# Editing a nanobody against a Methanobacterium ABM domain-containing protein

The starting design was a 116-residue nanobody (VHH), modelled against a mostly helical surface of an ABM domain-containing protein from Methanobacterium.

Target sequence: MVHVLGQLKLESYTKWKTFFDERSATRKESGSKEAHLFRNLDDQNEVMILFEWDNIENARKYMESDNLRKYLQNAGAQIINITYLDEQETTV

Starting nanobody: QVQLVESGGGLVRTGGSLRLSCAASGSITDNHFMKWYRQAPGLQREWIATIDDDDGVFYASSVEGRFTGSRENEETVYLYLNNLEPEDTAVYYCEVLDWEIEKSYWGQGTQVTVSS

Here is the predicted structure of the unmutated complex.
């Protein structure tokens, strides 16, 4: 189990969100277990998505695919950054 | 303000084909998507296809390869339903999502019934 933090800059949140929702089944088939979507409070056309993925190999295959890049281009989204994360622990 | 009319539904046998139409009237911007959904009795509405503002077409996996969407013009799109199965029986809805003004408009739906 790994986490992936995606950061995107959007032309339009509404335009991108419809594509993001439509692709939910594709992400699940690729190994995605959960996605938490956040909008930047200071820039409503910037989002972060914290994904939980079954393993790093599947996460990289999906996130680095040409298919995803073409899909994001059509959705009016530019990748700011993608970070692969190994969760250590939750603490106070 | 914006009205959508779906048409082309009907009764067909398994393996048959239909062409659905969605025509929008009223004030919509060029920055809109036209989307197809369906709802079988007792089920939730299911997204099936999106035709974007640049004639890109995207499909749900349940219909990919059998259904084809296309745009005639800014106000009219088609959905070609091929190799129909009884499981495709549903009311088919069109949505116009104007993403520039963030408004959504829905049609009344057209019934598709596939008999064995």
């Amino acid at each position: 189990m790994v986490h992936v933090l995606g950061q995107l800059k959007l032309e339009s949140y509404t335009k991108w969100k419809t594509f993001f929702d439509e692709r939910s089944a594709t992400r699940k088939e690729s190994g995605s277990k959960e996605a938490h979507l956040f909008r930047n409070l200071d820039d409503q056309n910037e989002v972060m998505i914290l994904f939980e993925w079954d393993n790093i190999e599947n996460a990289r295959k999906y996130m680095e695919s040409d298919n995803l890049r073409k899909y994001l281009q059509n959705a009016g989204a530019q990748i700011i950054n993608i970070t692969y994360l190994d969760e250590q622990e939750t603490t106070v | 303000q914006v009205q959508l009319v779906e048409s082309g539904g009907g009764l067909v046998r398994t393996g048959g084909s239909l062409r659905l139409s969605c025509a929008a009237s009223g004030s919509i911007t060029d920055n809109h998507f036209m989307k197809w959904y369906r709802q079988a009795p007792g089920l939730q509405r299911e997204w099936i296809a999106t035709i974007d503002d640049d004639d890109g077409v995207f499909y749900a996996s349940s219909v990919e390869g059998r259904f084809t969407g296309s745009r005639e013009n800014e106000e009219t799109v088609y959905l070609y339903l091929n190799n129909l199965e009884p499981e495709d029986t549903a009311v088919y809805y069109c949505e116009v999502l104007d993403w520039e003004i963030e408004k959504s408009y829905w049609g009344q739906g057209t019934q598709v019934t596939v008999s064995s």

The binder's Phe33, in CDR1, lay against target Lys15, Thr18 and Phe19. Target Glu22 formed a salt bridge with binder Lys35 and hydrogen bonds with framework Trp47 and CDR2 Thr50, while Lys35 also hydrogen-bonded to target Thr18. Phe58 of CDR2 met target Phe19 and Asn74. In CDR3, Leu97 rested on target Thr14 and Thr18, and Trp99 covered target Ser12, Thr14 and Lys15.

All structures and binding effects described here were computed, not measured. Residues are numbered sequentially along each chain rather than by an antibody scheme.

## 1. F33R

The first design put arginine in place of binder Phe33, which lay against target Lys15, Thr18 and Phe19. Computed binding went down sharply from the start. No reliable pose emerged, but a flexible, positive side chain probably made a poor substitute for a nonpolar ring beside a target lysine.

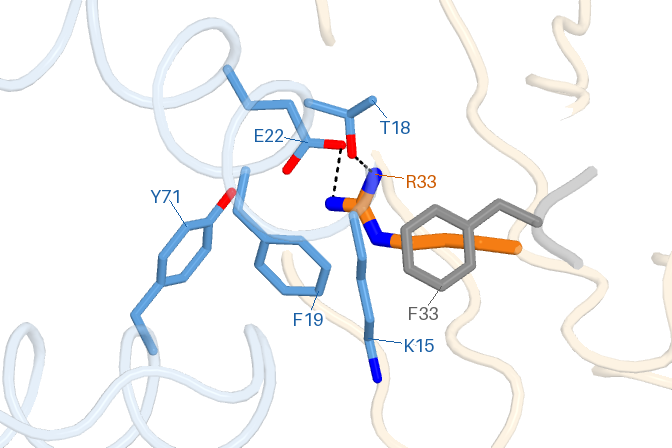
F33R near target Lys15, Thr18 and Phe19, with the old side chain in gray, the new one in orange and target residues in blue. Dashes in these pictures mark polar contacts in a single prediction; only those that persist from model to model count as bonds in the text.

## 2. T50N+E102H

Binder Thr50, hydrogen-bonded to target Glu22, became asparagine, and Glu102 of CDR3, which grazed target Thr14, became histidine. The pair sent computed binding far down, and the binder's placement was uncertain. Disturbed bonding around target Glu22 was a plausible cause, although neither edit was tested alone.

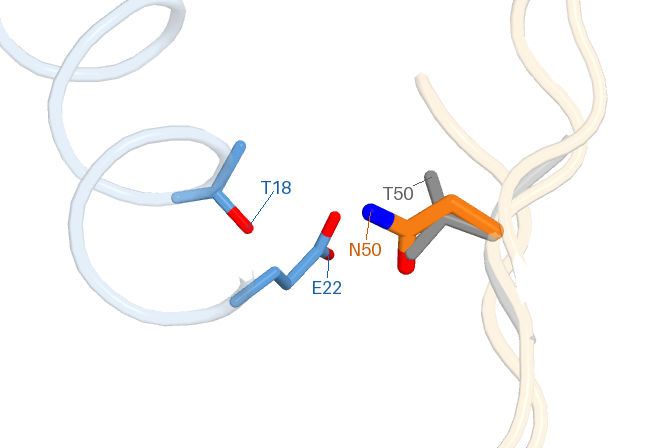
T50N overlaid on the earlier pose, with target Thr18 and Glu22.

## 3. T50P+E102G

The same binder positions, facing target Glu22 and Thr14, took proline and glycine respectively. Computed binding again went down steeply, with no dependable model of the complex. Proline lacks threonine's hydroxyl and can distort a strand, while glycine may have loosened CDR3.

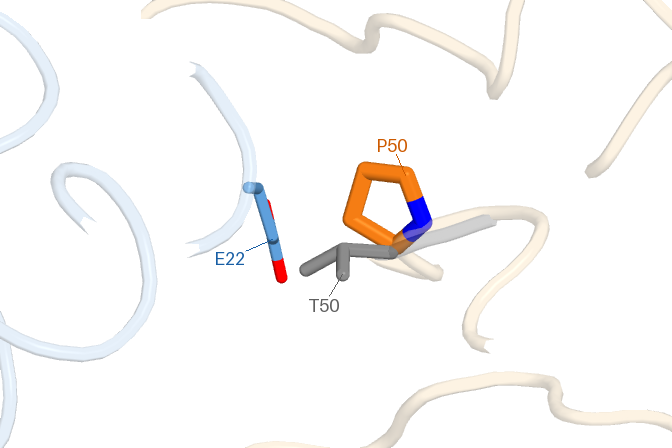
T50P superimposed on the earlier pose, beside target Glu22.

## 4. D52L+W99T

Leucine replaced Asp52 of CDR2, which brushed target Phe19, and threonine replaced binder Trp99, which covered target Ser12, Thr14 and Lys15. Computed binding went down by a large margin. The new contacts could not be established. Losing the broad indole surface may have mattered, but the leucine could also have contributed.

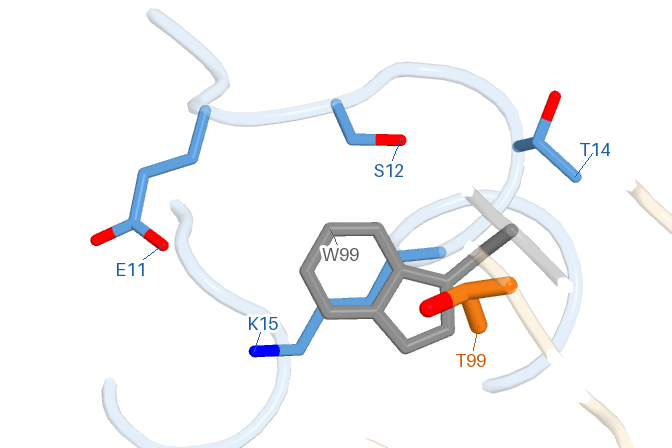
W99T with target Glu11, Ser12, Thr14 and Lys15.

## 5. F33Y

This edit added a hydroxyl to binder Phe33, the ring against target Lys15, Thr18 and Phe19. Computed binding went down. The pose was too uncertain to interpret, though the result suggested that a polar tip was unwelcome on this ring.

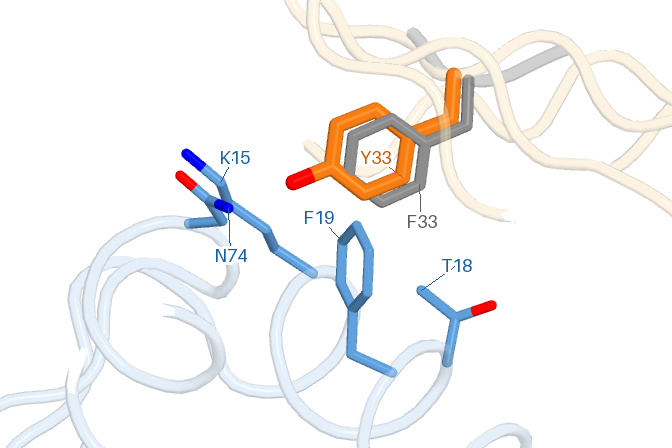
F33Y with target Lys15, Thr18, Phe19 and Asn74.

## 6. F33H

Histidine next took the place of binder Phe33 over target Lys15, Thr18 and Phe19. Computed binding went far down, and no convincing pose was found. The smaller, more polar ring probably could not reproduce phenylalanine's hydrophobic packing.

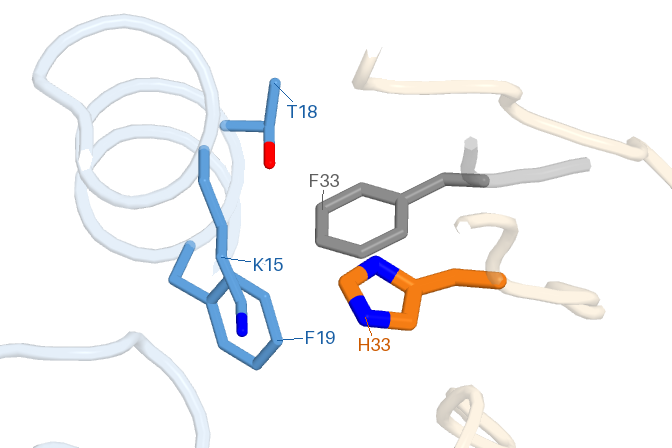
F33H with target Lys15, Thr18 and Phe19.

## 7. D52W+L97G

Binder Asp52, at the edge of target Phe19, became tryptophan, and binder Leu97, resting on target Thr14 and Thr18, became glycine. Together they drove computed binding down sharply and left the interface unresolved. Crowding at position 52, lost packing at 97, or both could have been responsible.

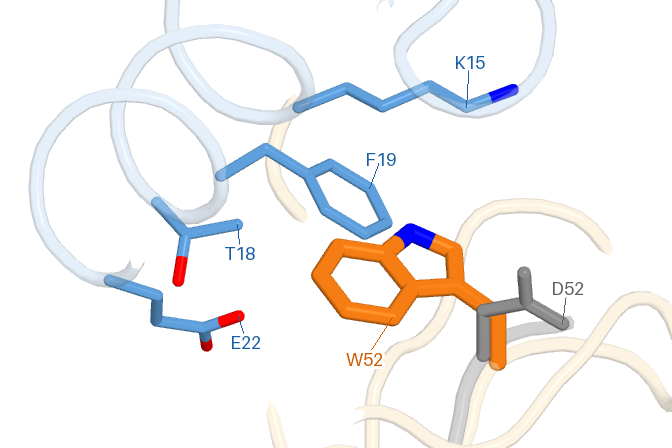
D52W overlaid on the earlier pose, with target Lys15, Thr18, Phe19 and Glu22.

## 8. F33W+D53N

This design enlarged binder Phe33, over target Lys15, Thr18 and Phe19, and neutralized Asp53 of CDR2, which lightly touched target Lys15. Computed binding went down a long way, without a trustworthy pose. Tryptophan may have been too bulky, and asparagine may have given up some attraction to the lysine.

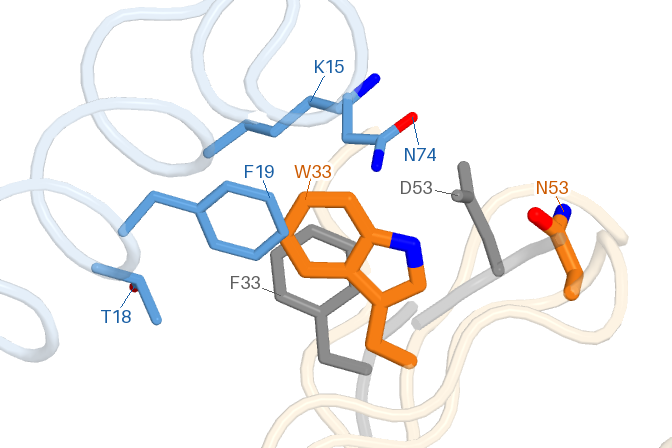
F33W+D53N with target Lys15, Thr18, Phe19 and Asn74.

## 9. G56N

Asparagine replaced Gly56, a CDR2 residue with no persistent target contact. Computed binding went up, and G56N was carried forward in the best design so far. Asn56 made no lasting contact either, so the contacts did not explain the gain. Replacing a flexible glycine may have steadied the loop.

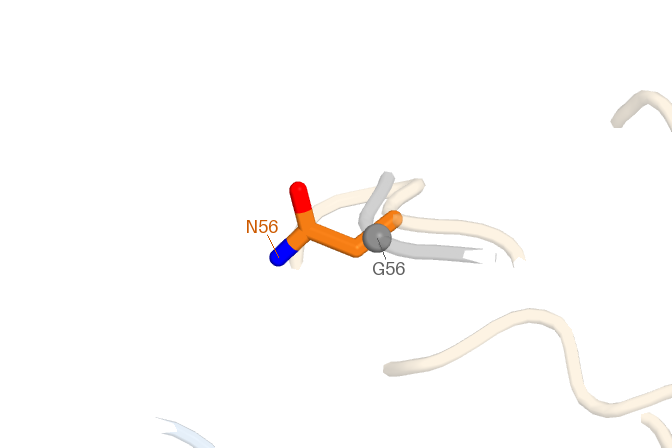
G56N, with no target residue near enough to be drawn.

## 10. T50N+D52W

On the G56N background, binder Thr50, bonded to target Glu22, became asparagine, and binder Asp52, grazing target Phe19, became tryptophan. Computed binding went down steeply, and the binder could not be placed reliably. Both edits had appeared in earlier unfavorable pairs, but neither had been isolated, so their separate costs remained unknown.

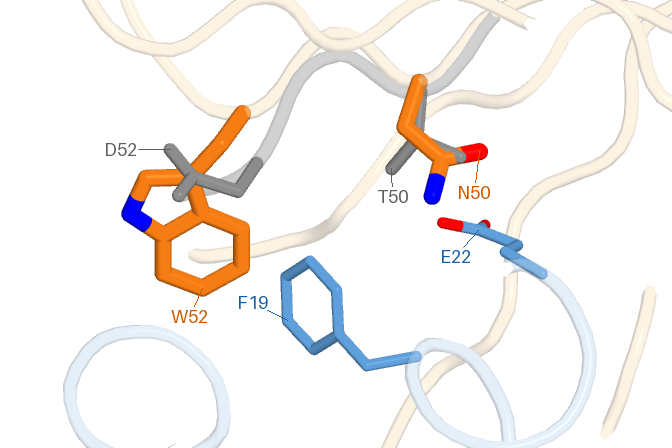
T50N+D52W superimposed on the earlier pose, with target Phe19 and Glu22.

## 11. N31K

Asn31 of CDR1, which had no regular contact with the target, became lysine. Computed binding stayed about level, and the edit was not kept. Lys31 also found no stable partner, consistent with a position outside the interface.

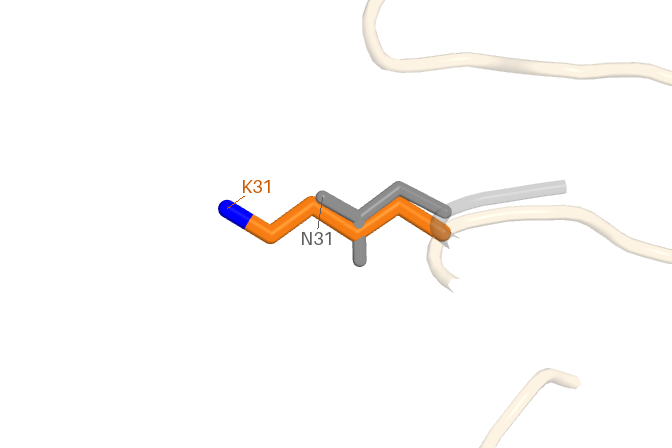
N31K, with no target residue within drawing range.

## 12. D52T

Threonine replaced binder Asp52, which only brushed target Phe19. Computed binding went up, making G56N+D52T the best design so far.

Thr52 itself just grazed target Phe19 and Asn74. However, binder Asn56 now hydrogen-bonded to target Asn74, and binder Trp99 exchanged contact with target Ser12 for Glu11. A small, uncharged side chain may have been easier to accommodate beside the target's aromatic ring, letting CDR2 settle.

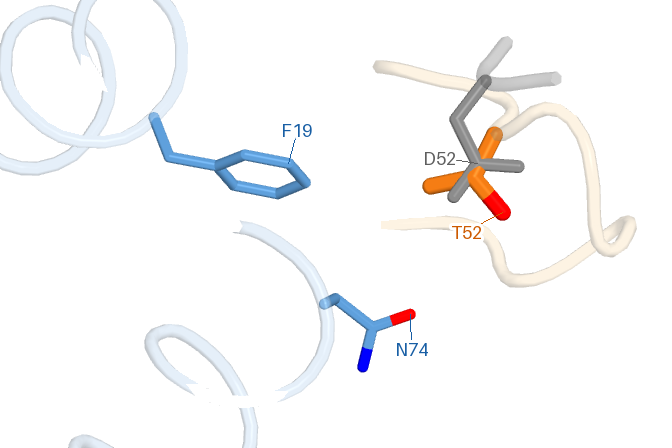
D52T with target Phe19 and Asn74.

## 13. F33Y

Tyrosine was tried on the G56N+D52T background, where binder Phe33 still lay against target Lys15, Thr18 and Phe19. Computed binding went down, as in design 5.

Tyr33 retained that packing and added a hydrogen bond to the backbone of target Asn74, while binder Trp99 lost contact with target Glu11. The new bond may not have repaid the cost of taking a hydroxyl out of water.

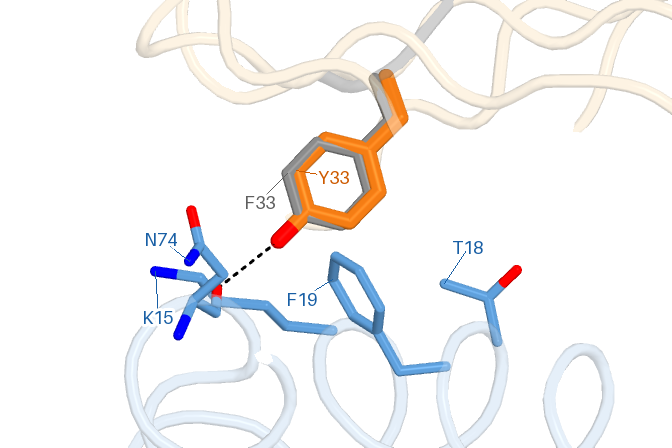
F33Y beside target Lys15, Thr18, Phe19 and Asn74.

## 14. F58V

Binder Phe58, which by now lay against target Phe19, Tyr71 and Asn74, was shortened to valine. This brought computed binding down. Val58 still met target Phe19 and Tyr71 but no longer reached Asn74, and binder Trp99 regained target Ser12. The smaller side chain probably covered too little of this patch.

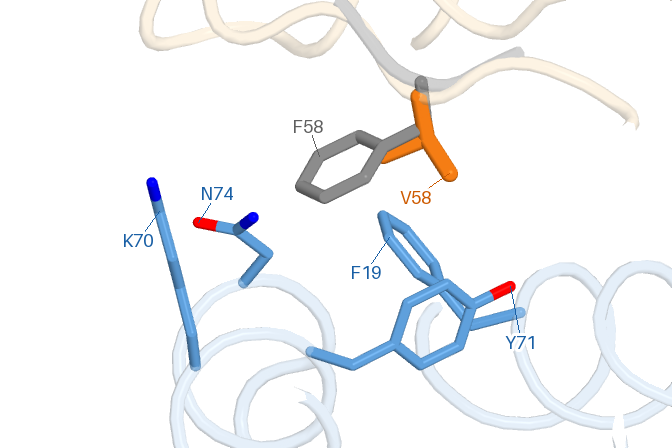
F58V with target Phe19, Lys70, Tyr71 and Asn74.

## 15. W99I+E102W

In CDR3, isoleucine replaced Trp99, which covered target Glu11, Thr14 and Lys15, and tryptophan replaced Glu102, which skimmed target Thr14. Computed binding went down heavily, with no clear pose. As in design 4, the loss was compatible with a need for tryptophan at 99, but the accompanying edit prevented a firm attribution.

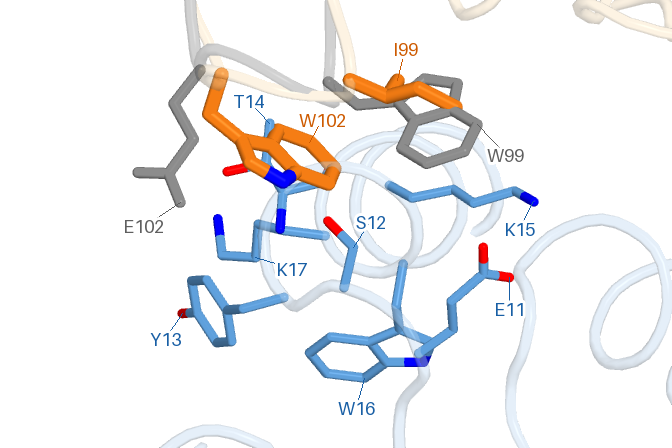
W99I+E102W overlaid on the earlier pose, with target residues Glu11 through Lys17.

## 16. F58Y

A hydroxyl was added to binder Phe58, the ring against target Phe19, Tyr71 and Asn74. Computed binding went down. Tyr58 kept these neighbors and hydrogen-bonded to target Asn74, but binder Asn56 lost its bond to that residue. The hydroxyl appeared to displace an existing interaction rather than add to it.

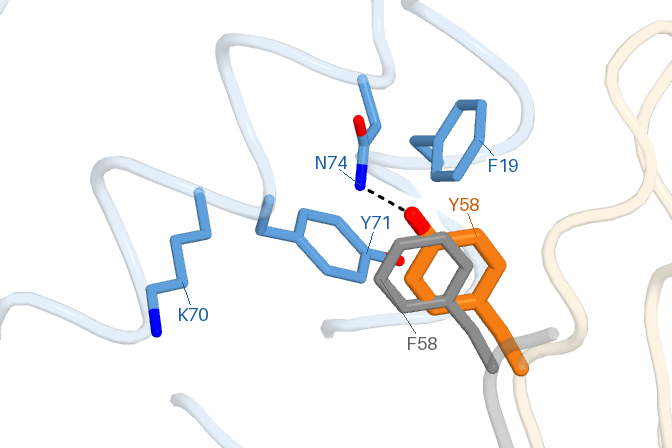
F58Y with target Phe19, Lys70, Tyr71 and Asn74.

## 17. D55G+F58Y

Glycine replaced Asp55 of CDR2, which had no consistent target contact, and tyrosine again replaced binder Phe58 against target Phe19, Tyr71 and Asn74. Relative to the best design so far, computed binding went down.

Tyr58 lay against target Phe19 and bonded to Asn74, but no longer packed against Tyr71. Binder Asn56 again lost its hydrogen bond, suggesting the same competition as in design 16.

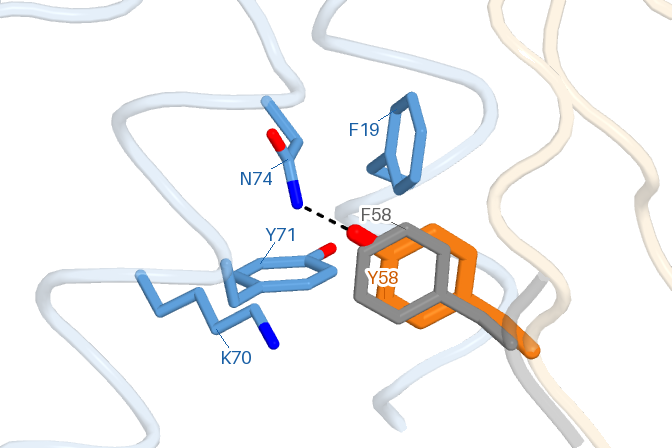
F58Y beside target Phe19, Lys70, Tyr71 and Asn74.

## 18. D53E+D55G

Binder Asp53 became glutamate and Asp55 became glycine; at this stage neither aspartate held a persistent target contact. Computed binding went up, and both edits were kept.

Glu53 formed a salt bridge with target Lys15, while Gly55 remained without a stable partner. Glutamate's extra methylene plausibly brought the charge within reach, although a change in loop shape from glycine could also have helped.

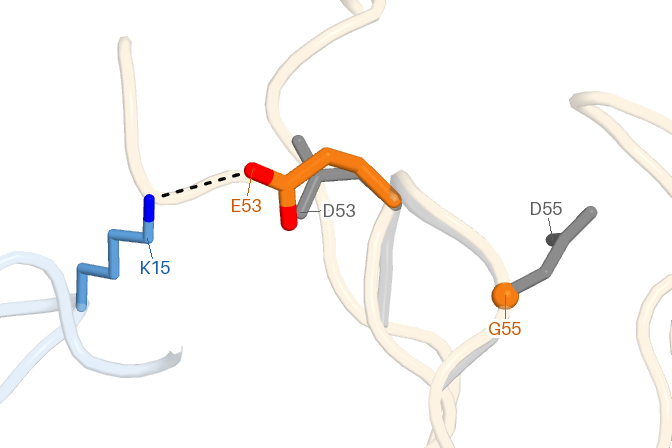
D53E+D55G with target Lys15.

## The final design and the target's preferences

The best design overall was design 18, carrying D52T+D53E+D55G+G56N, all in CDR2.

Final nanobody: QVQLVESGGGLVRTGGSLRLSCAASGSITDNHFMKWYRQAPGLQREWIATITEDGNVFYASSVEGRFTGSRENEETVYLYLNNLEPEDTAVYYCEVLDWEIEKSYWGQGTQVTVSS

Its computed binding had gone up greatly from the start, and its interface was predicted with moderate confidence.

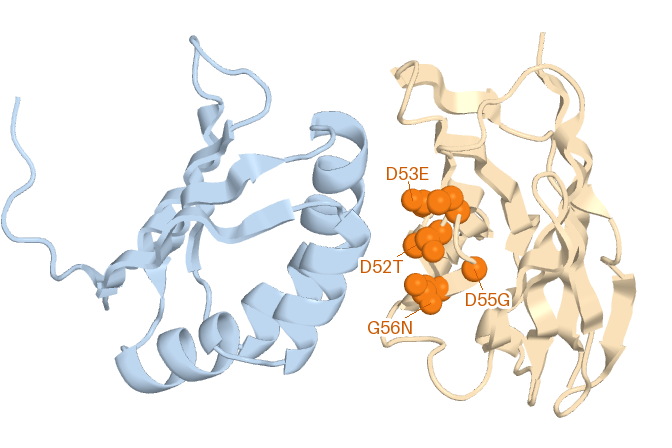
The final complex, with the target in pale blue, the binder in pale orange and side chains that differ from the start as orange spheres.

The predictions favored a binder that laid nonpolar side chains across the target's helices. Phenylalanine suited binder position 33, against target Lys15, Thr18 and Phe19, and position 58, against target Phe19, Lys70, Tyr71 and Asn74. Binder Leu97 and Trp99 extended the packing around target Thr14, while binder Lys35, Trp47 and Thr50 offered target Glu22 a positive charge and hydrogen-bond donors. Evidence for these latter positions was less direct, since 50, 97 and 99 were changed only in pairs, and 35 and 47 were never changed.

Around this core, the predictions favored a small neutral residue at binder position 52, an asparagine at 56 able to bond with target Asn74, and a glutamate at 53 reaching target Lys15, accompanied by glycine at 55. They disfavored charged or more polar replacements for binder Phe33, a smaller or hydroxylated side chain at 58, and combinations that put bulk at 33 or 52 or removed Thr50, Leu97 or Trp99.